# Antibody variants against an acyl carrier protein

The target is acyl carrier protein from Rhodospirillaceae.

Target sequence: MSDVESKIYDIIVEKTNIDRAKLTREASLSELEISSLDFVEIVFAVEEEFDIEVPYNANTQDQDFKALGDIVGAVEKLVEERG

Starting antibody Fv: VH: EVQLVESGGGLVQPGGSLRLSCAASGFTFSKAFMNWVRQAPGKGLEWVGEILIKARKYTTHYAESVKGRFTISRDDSKNSLYLQMNSLKTEDTAVYYCARNLFGLYSPQKDVLKTNPWGQGTTVTVSS VL: DIVMTQTPLSLSVTPGQPASISCKSSQSIERYFGIIFLNWVLQKPGQSPQRLIYEASKRASGVPDRFSGSGSGTDFTLKISRVEAEDVGVYYCMQTLYWPTFGQGTKLEIK

In silico complex, binder last:
């Protein structure tokens, strides 16, 4: 598990109280039942944690994530590019 | 309570310039993305552009119809949003509204989507 | 880029009767855990716009429960269960997934 992946899961647990054991790259986002308000809080916390700018609308990134690994991969890429 | 008050509208000739201001109160202005929206007489609403916050380097985006002619800026110490309009055309005649956080996905304040984002409007008339 | 198409463009309603307004987007405005980036806005005569509905179906603060929104994908509906005189004005749908675009507006009048 990457350092980025682990920190993202810590943020999700803090903002949603989802069981940490359910957080894997293969976890379906729809089955996790993350609310839109919690999603916004997660995005804000991720940006602060990694000092990155997450796209906030589809004009900058038009991608529909299905699994948690899609989000983790996107953040890992942004962290690498920060650089 | 949230208030957005636009000012600086008036009559200007084609090719002229005008600067609009928006005074904000009742929320943490420095944490809000801000927008300009306009409405031509008898017409619908048109998004003009946005400016992000300091953490996003005050990045701006514009509708194609105004790109290169309009500049959005902000002064967080004065809770003020600005629209500099240059090379004005008769098509720019409209009521101009400032609005906070039109983009619903990303907001530092959880209740922004529930509240009214619009100001009171200021009228710009571009004619000979 | 995203075209929002409203029907009807004008609606005349007897007080106490229901009203329904349709909005169609040129492509899906649903992303990220099923968030729907569709808003309904009312502009009463001589007033600035005000938000009625966000995320397709959620009422903004202070909006009466006679207003309801529904829809998914590209097809959205605003319903007013019993129209009152204060409901007159122009109703816009607006998408915010991309840089914002508005429908043409639907003018609601009392007959």

All structures and binding changes here are computed predictions, with no measurement to confirm them.

## Trial 1: Leucine in place of L:Trp99

Leucine in place of L:Trp99 is predicted to diminish binding relative to the starting design, our initial reference. (H: and L: mark the heavy and light chains, each numbered sequentially; target residues have no prefix.) This CDR-L3 tryptophan rests against Asn59 and hydrogen-bonds to it through its backbone. The variant cannot be placed reliably, so lost packing is only a plausible cause.

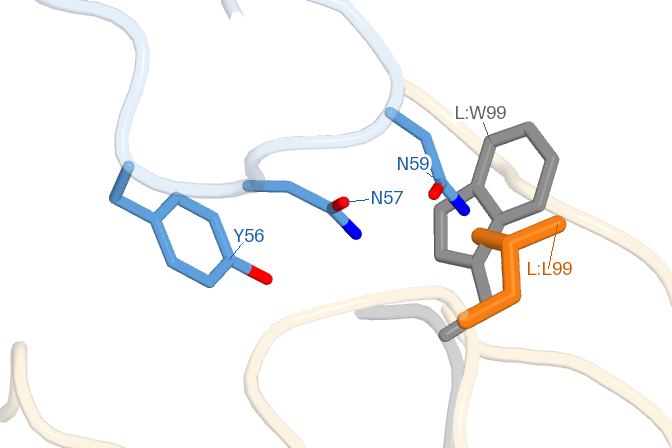
Leucine (orange) in place of L:Trp99 (gray), with target residues Tyr56, Asn57 and Asn59 (blue). Throughout, dashed lines are the polar contacts of just the one model drawn; the text follows the consensus of the predictions, so the two can differ.

## Trial 2: Arginine in place of H:Glu50

With arginine in place of H:Glu50, predicted binding diminishes. The CDR-H2 glutamate hydrogen-bonds to Tyr56. A longer, positive side chain probably cannot take over that role, though the variant's binding geometry is uncertain.

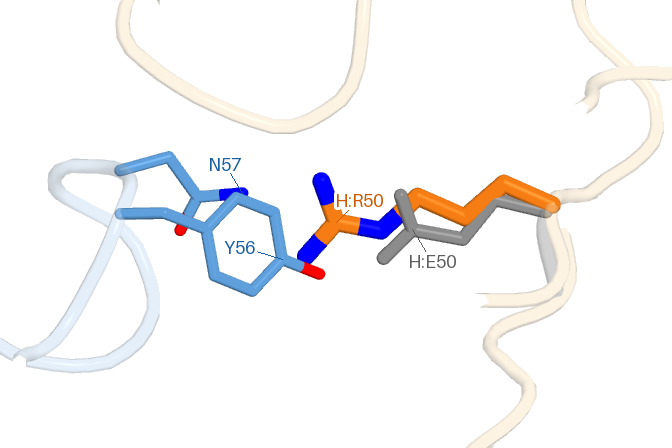
Arginine in place of H:Glu50, overlaid on the reference pose near Tyr56 and Asn57.

## Trial 3: Asparagine in place of L:Tyr32

Asparagine in place of L:Tyr32 is predicted to leave binding about the same. This CDR-L1 position loses contact with Phe39 and a hydrogen bond to the Gln61 backbone, but still meets Asp64 and Phe65. The pose shifts, and new contacts elsewhere, including L:Trp99 against Asn57, may compensate. The reference keeps tyrosine.

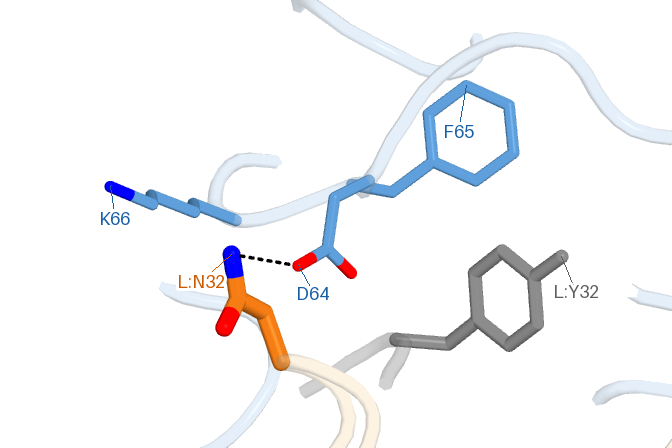
Asparagine in place of L:Tyr32 near Asp64 and Phe65, with the reference overlaid on the new pose.

## Trial 4: Leucine in place of L:Tyr98

Putting leucine in place of L:Tyr98 is predicted to diminish binding. The CDR-L3 tyrosine lies against Ala58 and Asn59 and hydrogen-bonds to Asp62. Leucine lacks both ring and hydroxyl, but no dependable structure shows which matters.

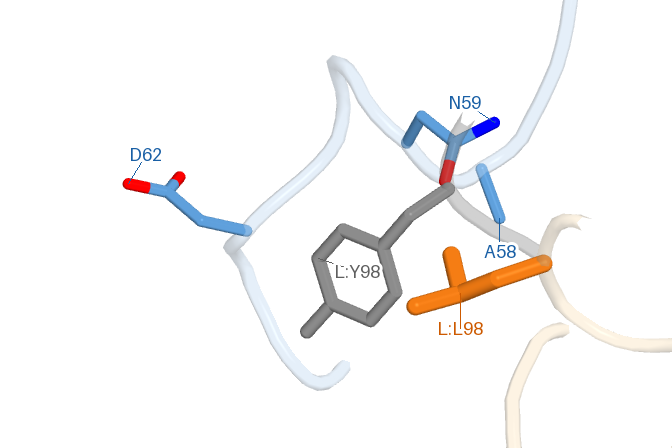
Leucine in place of L:Tyr98, with Ala58, Asn59 and Asp62.

## Trial 5: Glycine in place of L:Trp99

Glycine in place of L:Trp99 diminishes predicted binding. It removes the side chain that meets Asn59 and may loosen the loop, although the resulting pose is unresolved.

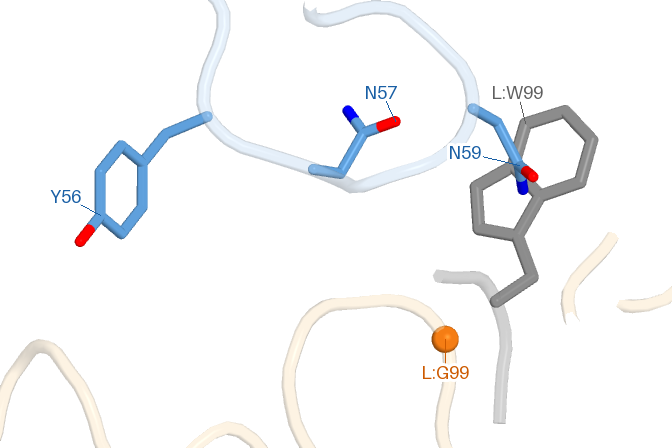
Glycine in place of L:Trp99, with Tyr56, Asn57 and Asn59.

## Trial 6: Arginine in place of H:Ala55

Arginine in place of H:Ala55 is predicted to boost binding. The CDR-H2 alanine has no lasting contact with the target. Arginine reaches the helix residues Glu47 and Glu48, forming a salt bridge with Glu47 and a hydrogen bond to its backbone. A long, positive side chain seems well suited to this acidic patch, and the variant becomes the reference.

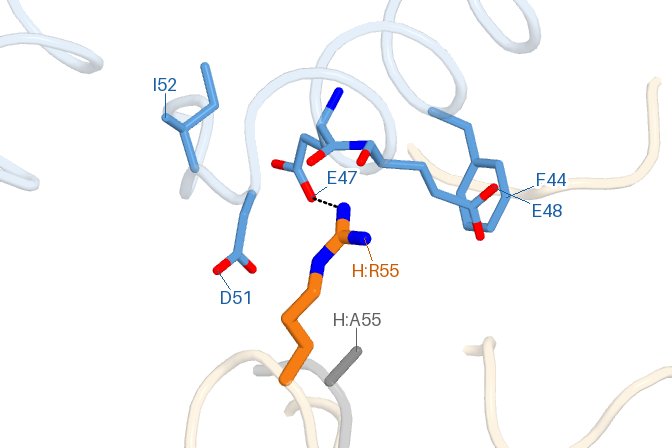
Arginine in place of H:Ala55, with Phe44, Glu47, Glu48 and Asp51.

## Trial 7: Edits at H:Phe103, H:Ser107, L:Phe33 and L:Lys58

This trial puts valine in place of H:Phe103, methionine in place of H:Ser107, isoleucine in place of L:Phe33 and histidine in place of L:Lys58. Together they are predicted to boost binding greatly.

H:Val103 retains contact with Tyr56 and Asn57, as L:Ile33 does with Leu29, Ile34 and Phe39. H:Met107 settles against Phe44, which serine only brushed, while L:His58 has no steady partner. Nearby, H:Leu105 gains packing and a backbone-to-backbone hydrogen bond with Tyr56. Smaller hydrophobic residues may let the loops seat better, but no edit can be credited alone. All four enter the reference.

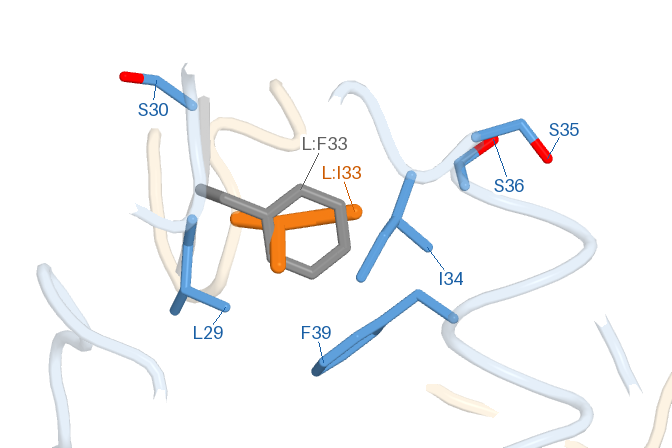
Isoleucine in place of L:Phe33, with Leu29, Ile34 and Phe39.

## Trial 8: Edits at H:Leu52, H:Leu105, L:Leu97 and L:Tyr98

Tyrosine in place of H:Leu52, phenylalanine in place of H:Leu105, aspartate in place of L:Leu97 and valine in place of L:Tyr98 are predicted to diminish binding sharply. In the reference, both heavy-chain leucines touch Tyr56, and both light-chain residues touch Ala58. Crowding Tyr56 or bringing negative charge to an acidic target could hurt, but without a trustworthy pose these remain guesses.

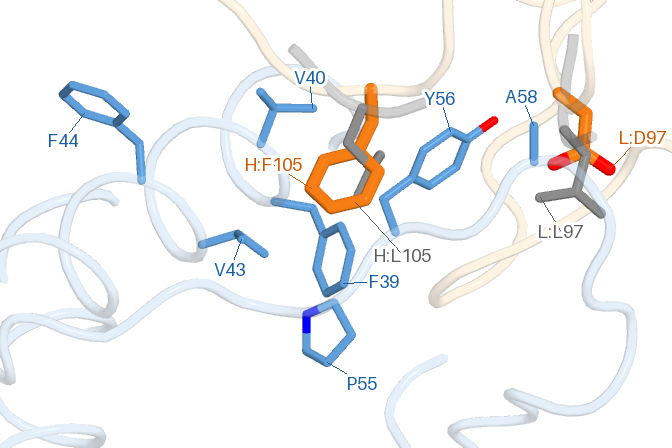
Phenylalanine in place of H:Leu105 and aspartate in place of L:Leu97, with Phe39, Tyr56 and Ala58.

## Trial 9: Leucine in place of H:Pro108

Predicted binding gets a boost from leucine in place of H:Pro108. The CDR-H3 proline touches Val40 and Glu41, whereas leucine touches only Val40, so the benefit may come from the loop adjusting. H:Leu105 now meets Val40, and H:Tyr106 meets Phe44 and hydrogen-bonds to Glu47. Some contacts lapse, including H:Met107 with Phe44 and the H:Arg55 salt bridge to Glu47. The edit joins the reference.

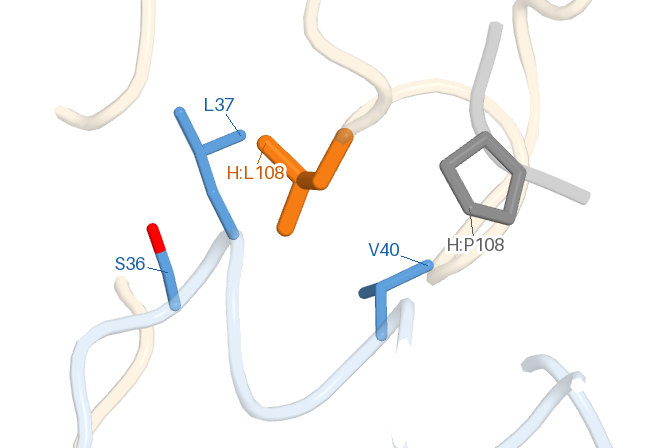
Leucine in place of H:Pro108 near Leu37 and Val40, with the previous reference overlaid on the new pose.

## Trial 10: Leucine in place of L:Trp99

On the updated reference, leucine in place of L:Trp99 is predicted to diminish binding. Tryptophan here spans Tyr56, Asn57 and Asn59, while leucine holds none of them steadily. Even the backbone hydrogen bond to Asn59 disappears, suggesting that the broad ring helps position the loop.

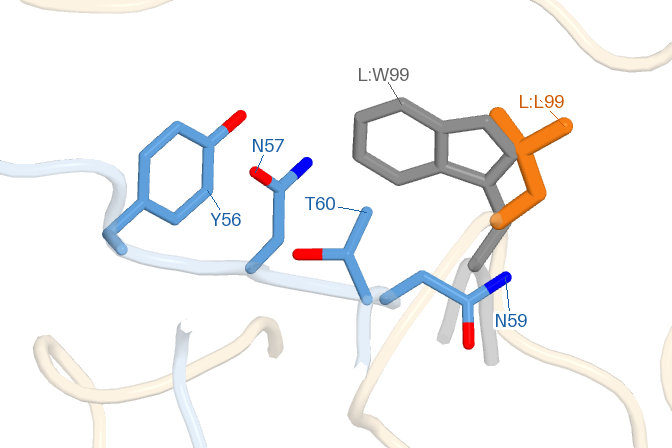
Leucine in place of L:Trp99, with Tyr56, Asn57, Asn59 and Thr60.

## Trial 11: Edits at H:Arg56, L:Ile33, L:Tyr98 and L:Trp99

Lysine in place of H:Arg56 comes with valine in place of L:Ile33, glutamate in place of L:Tyr98 and glycine in place of L:Trp99. The set is predicted to diminish binding greatly. Lysine forms salt bridges with Glu47 and Glu53, but valine no longer reaches Ile34, and the edited CDR-L3 residues release Ala58 and Asn59. The light-chain losses look the likelier cause, though the edits are not separated.

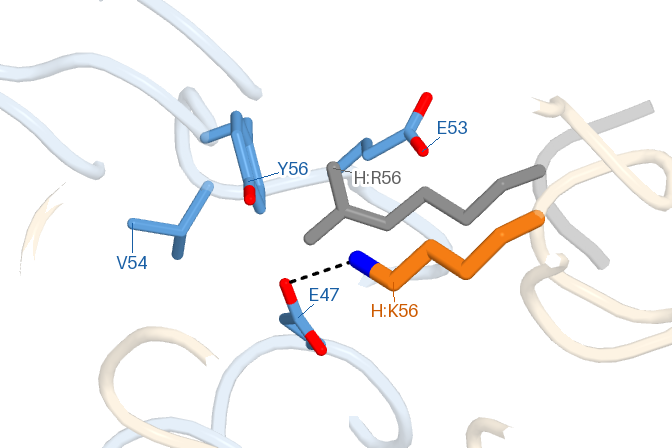
Lysine in place of H:Arg56, with Glu47, Glu53 and Val54.

## Trial 12: Asparagine in place of L:Tyr32

Asparagine in place of L:Tyr32 is predicted to diminish binding steeply. In this reference, tyrosine lies against Phe39 and Phe65 and hydrogen-bonds with Asp64 and the backbones of Asn57 and Phe65. Asparagine engages only Asp64. The same edit is neutral in trial 3, so the ring's value appears to depend on the surrounding interface.

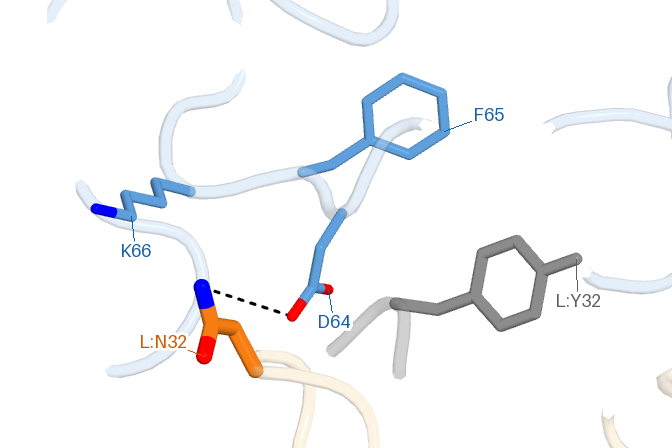
Asparagine in place of L:Tyr32 near Asp64 and Phe65, with the reference superimposed on the new pose.

## Trial 13: Tyrosine in place of H:Arg55

Tyrosine in place of H:Arg55 leaves predicted binding essentially unchanged. Arginine's salt bridge, now with Asp51, gives way to a hydrogen bond. Tyrosine loses Glu47 but keeps the bond to the Ile52 backbone and leans on that residue. Reach and hydrogen bonding may therefore matter more than charge. Arginine stays in the reference.

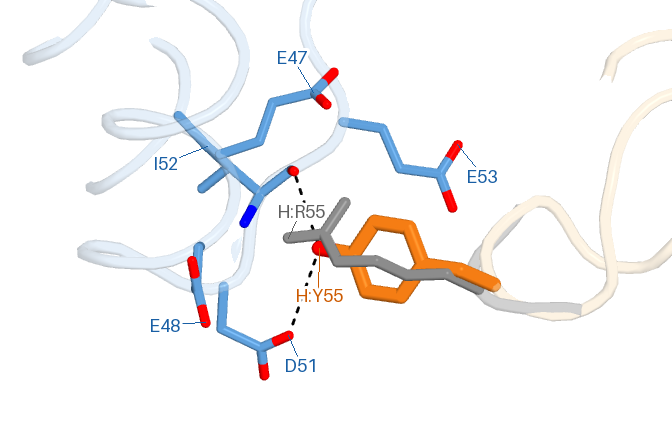
Tyrosine in place of H:Arg55, with Glu47, Asp51 and Ile52.

## Trial 14: Glycine in place of L:Tyr32

With glycine in place of L:Tyr32, binding is predicted to diminish greatly. Only this position's backbone hydrogen bond to Asp64 survives, and H:Leu105 also loses Phe39. As in trial 12, leaving Phe39 and Phe65 without their aromatic partner is a likely cost.

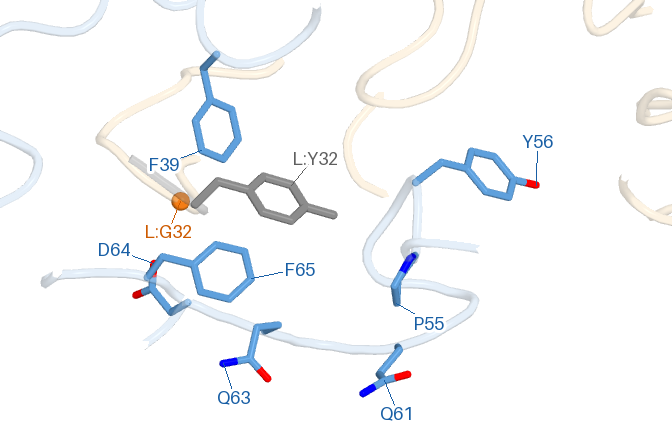
Glycine in place of L:Tyr32, with Phe39, Asp64 and Phe65.

## Trial 15: Edits at H:Arg56, H:Val103, H:Gly104 and L:Tyr98

This variant has tyrosine in place of both H:Arg56 and H:Val103, serine in place of H:Gly104 and phenylalanine in place of L:Tyr98. The combination is predicted to diminish binding severely.

The H:Arg56 salt bridge to Glu47 becomes a hydrogen bond. H:Tyr103 adds bonds to the target backbone, H:Ser104 finds no stable contact, and L:Phe98 preserves its packing. However, H:Leu105 stops packing against Tyr56, and L:Tyr32 and L:Trp99 lose Asn57. Lost charge and added bulk could both contribute.

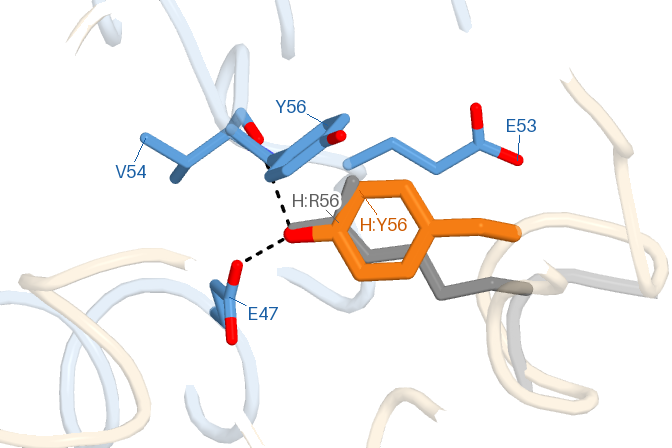
Tyrosine in place of H:Arg56, with the target's Glu47, Glu53, Val54 and Tyr56.

## Trial 16: Edits at H:Phe33, H:Arg56, L:Tyr32 and L:Tyr98

Methionine in place of both H:Phe33 and L:Tyr98, phenylalanine in place of H:Arg56 and valine in place of L:Tyr32 are together predicted to diminish binding strongly. Phenylalanine cannot form the Glu47 salt bridge, valine loses Asp64 and Phe65, and L:Met98 only grazes Asn59. Tyr56 also parts from heavy-chain positions 33, 50 and 52. The losses are too widespread to assign to one edit.

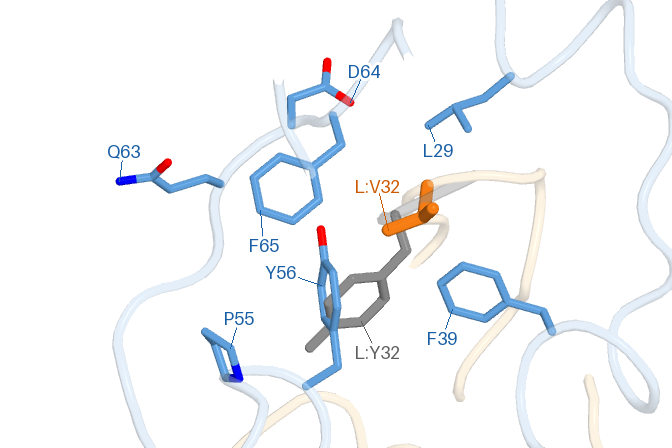
Valine in place of L:Tyr32, with Phe39, Tyr56, Asp64 and Phe65.

## The final design and what the predictions favor

The reference from trial 9 ranks best, with predicted binding far above the starting design's. It carries H:Arg55, H:Val103, H:Met107, H:Leu108, L:Ile33 and L:His58.

Final sequence: VH: EVQLVESGGGLVQPGGSLRLSCAASGFTFSKAFMNWVRQAPGKGLEWVGEILIKRRKYTTHYAESVKGRFTISRDDSKNSLYLQMNSLKTEDTAVYYCARNLVGLYMLQKDVLKTNPWGQGTTVTVSS VL: DIVMTQTPLSLSVTPGQPASISCKSSQSIERYIGIIFLNWVLQKPGQSPQRLIYEASHRASGVPDRFSGSGSGTDFTLKISRVEAEDVGVYYCMQTLYWPTFGQGTKLEIK

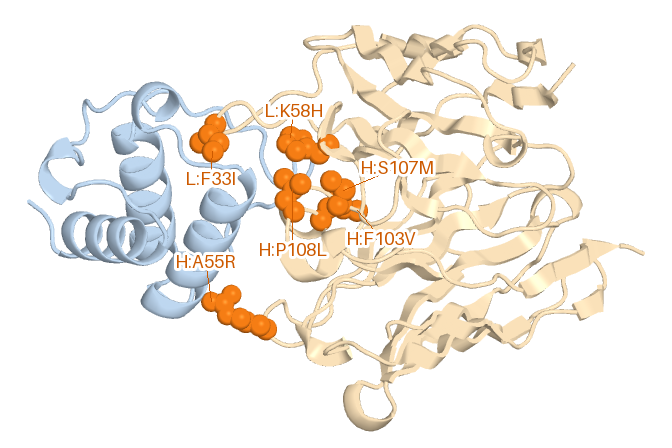
The final complex, with the target pale blue, the antibody pale orange and side chains that differ from the start as orange spheres.

The predictions favor a close fit around the target loop from Tyr56 to Asn59. H:Phe33, H:Leu52, H:Val103, H:Leu105 and H:Tyr106 enclose Tyr56, while H:Glu50 supplies a hydrogen bond. Further along, L:Leu97 pairs with the Ala58 backbone, and the aromatic L:Tyr98 and L:Trp99 are each preferred to leucine.

At the acidic patch around Glu47, Asp51 and Glu53, they favor long, hydrogen-bonding side chains. Arginine or tyrosine serves at H:55. H:Arg56 provides a salt bridge, although its replacements appear only alongside other edits.

On the hydrophobic surfaces, they favor the L:Tyr32 ring against Phe39 and Phe65, and H:Leu108 beside Val40, with nonpolar L:Ile33 covering Leu29 and Ile34. They argue against shrinking L:Tyr32, L:Tyr98 or L:Trp99, against reversing the charge of H:Glu50 and, more tentatively, against adding bulk around Tyr56.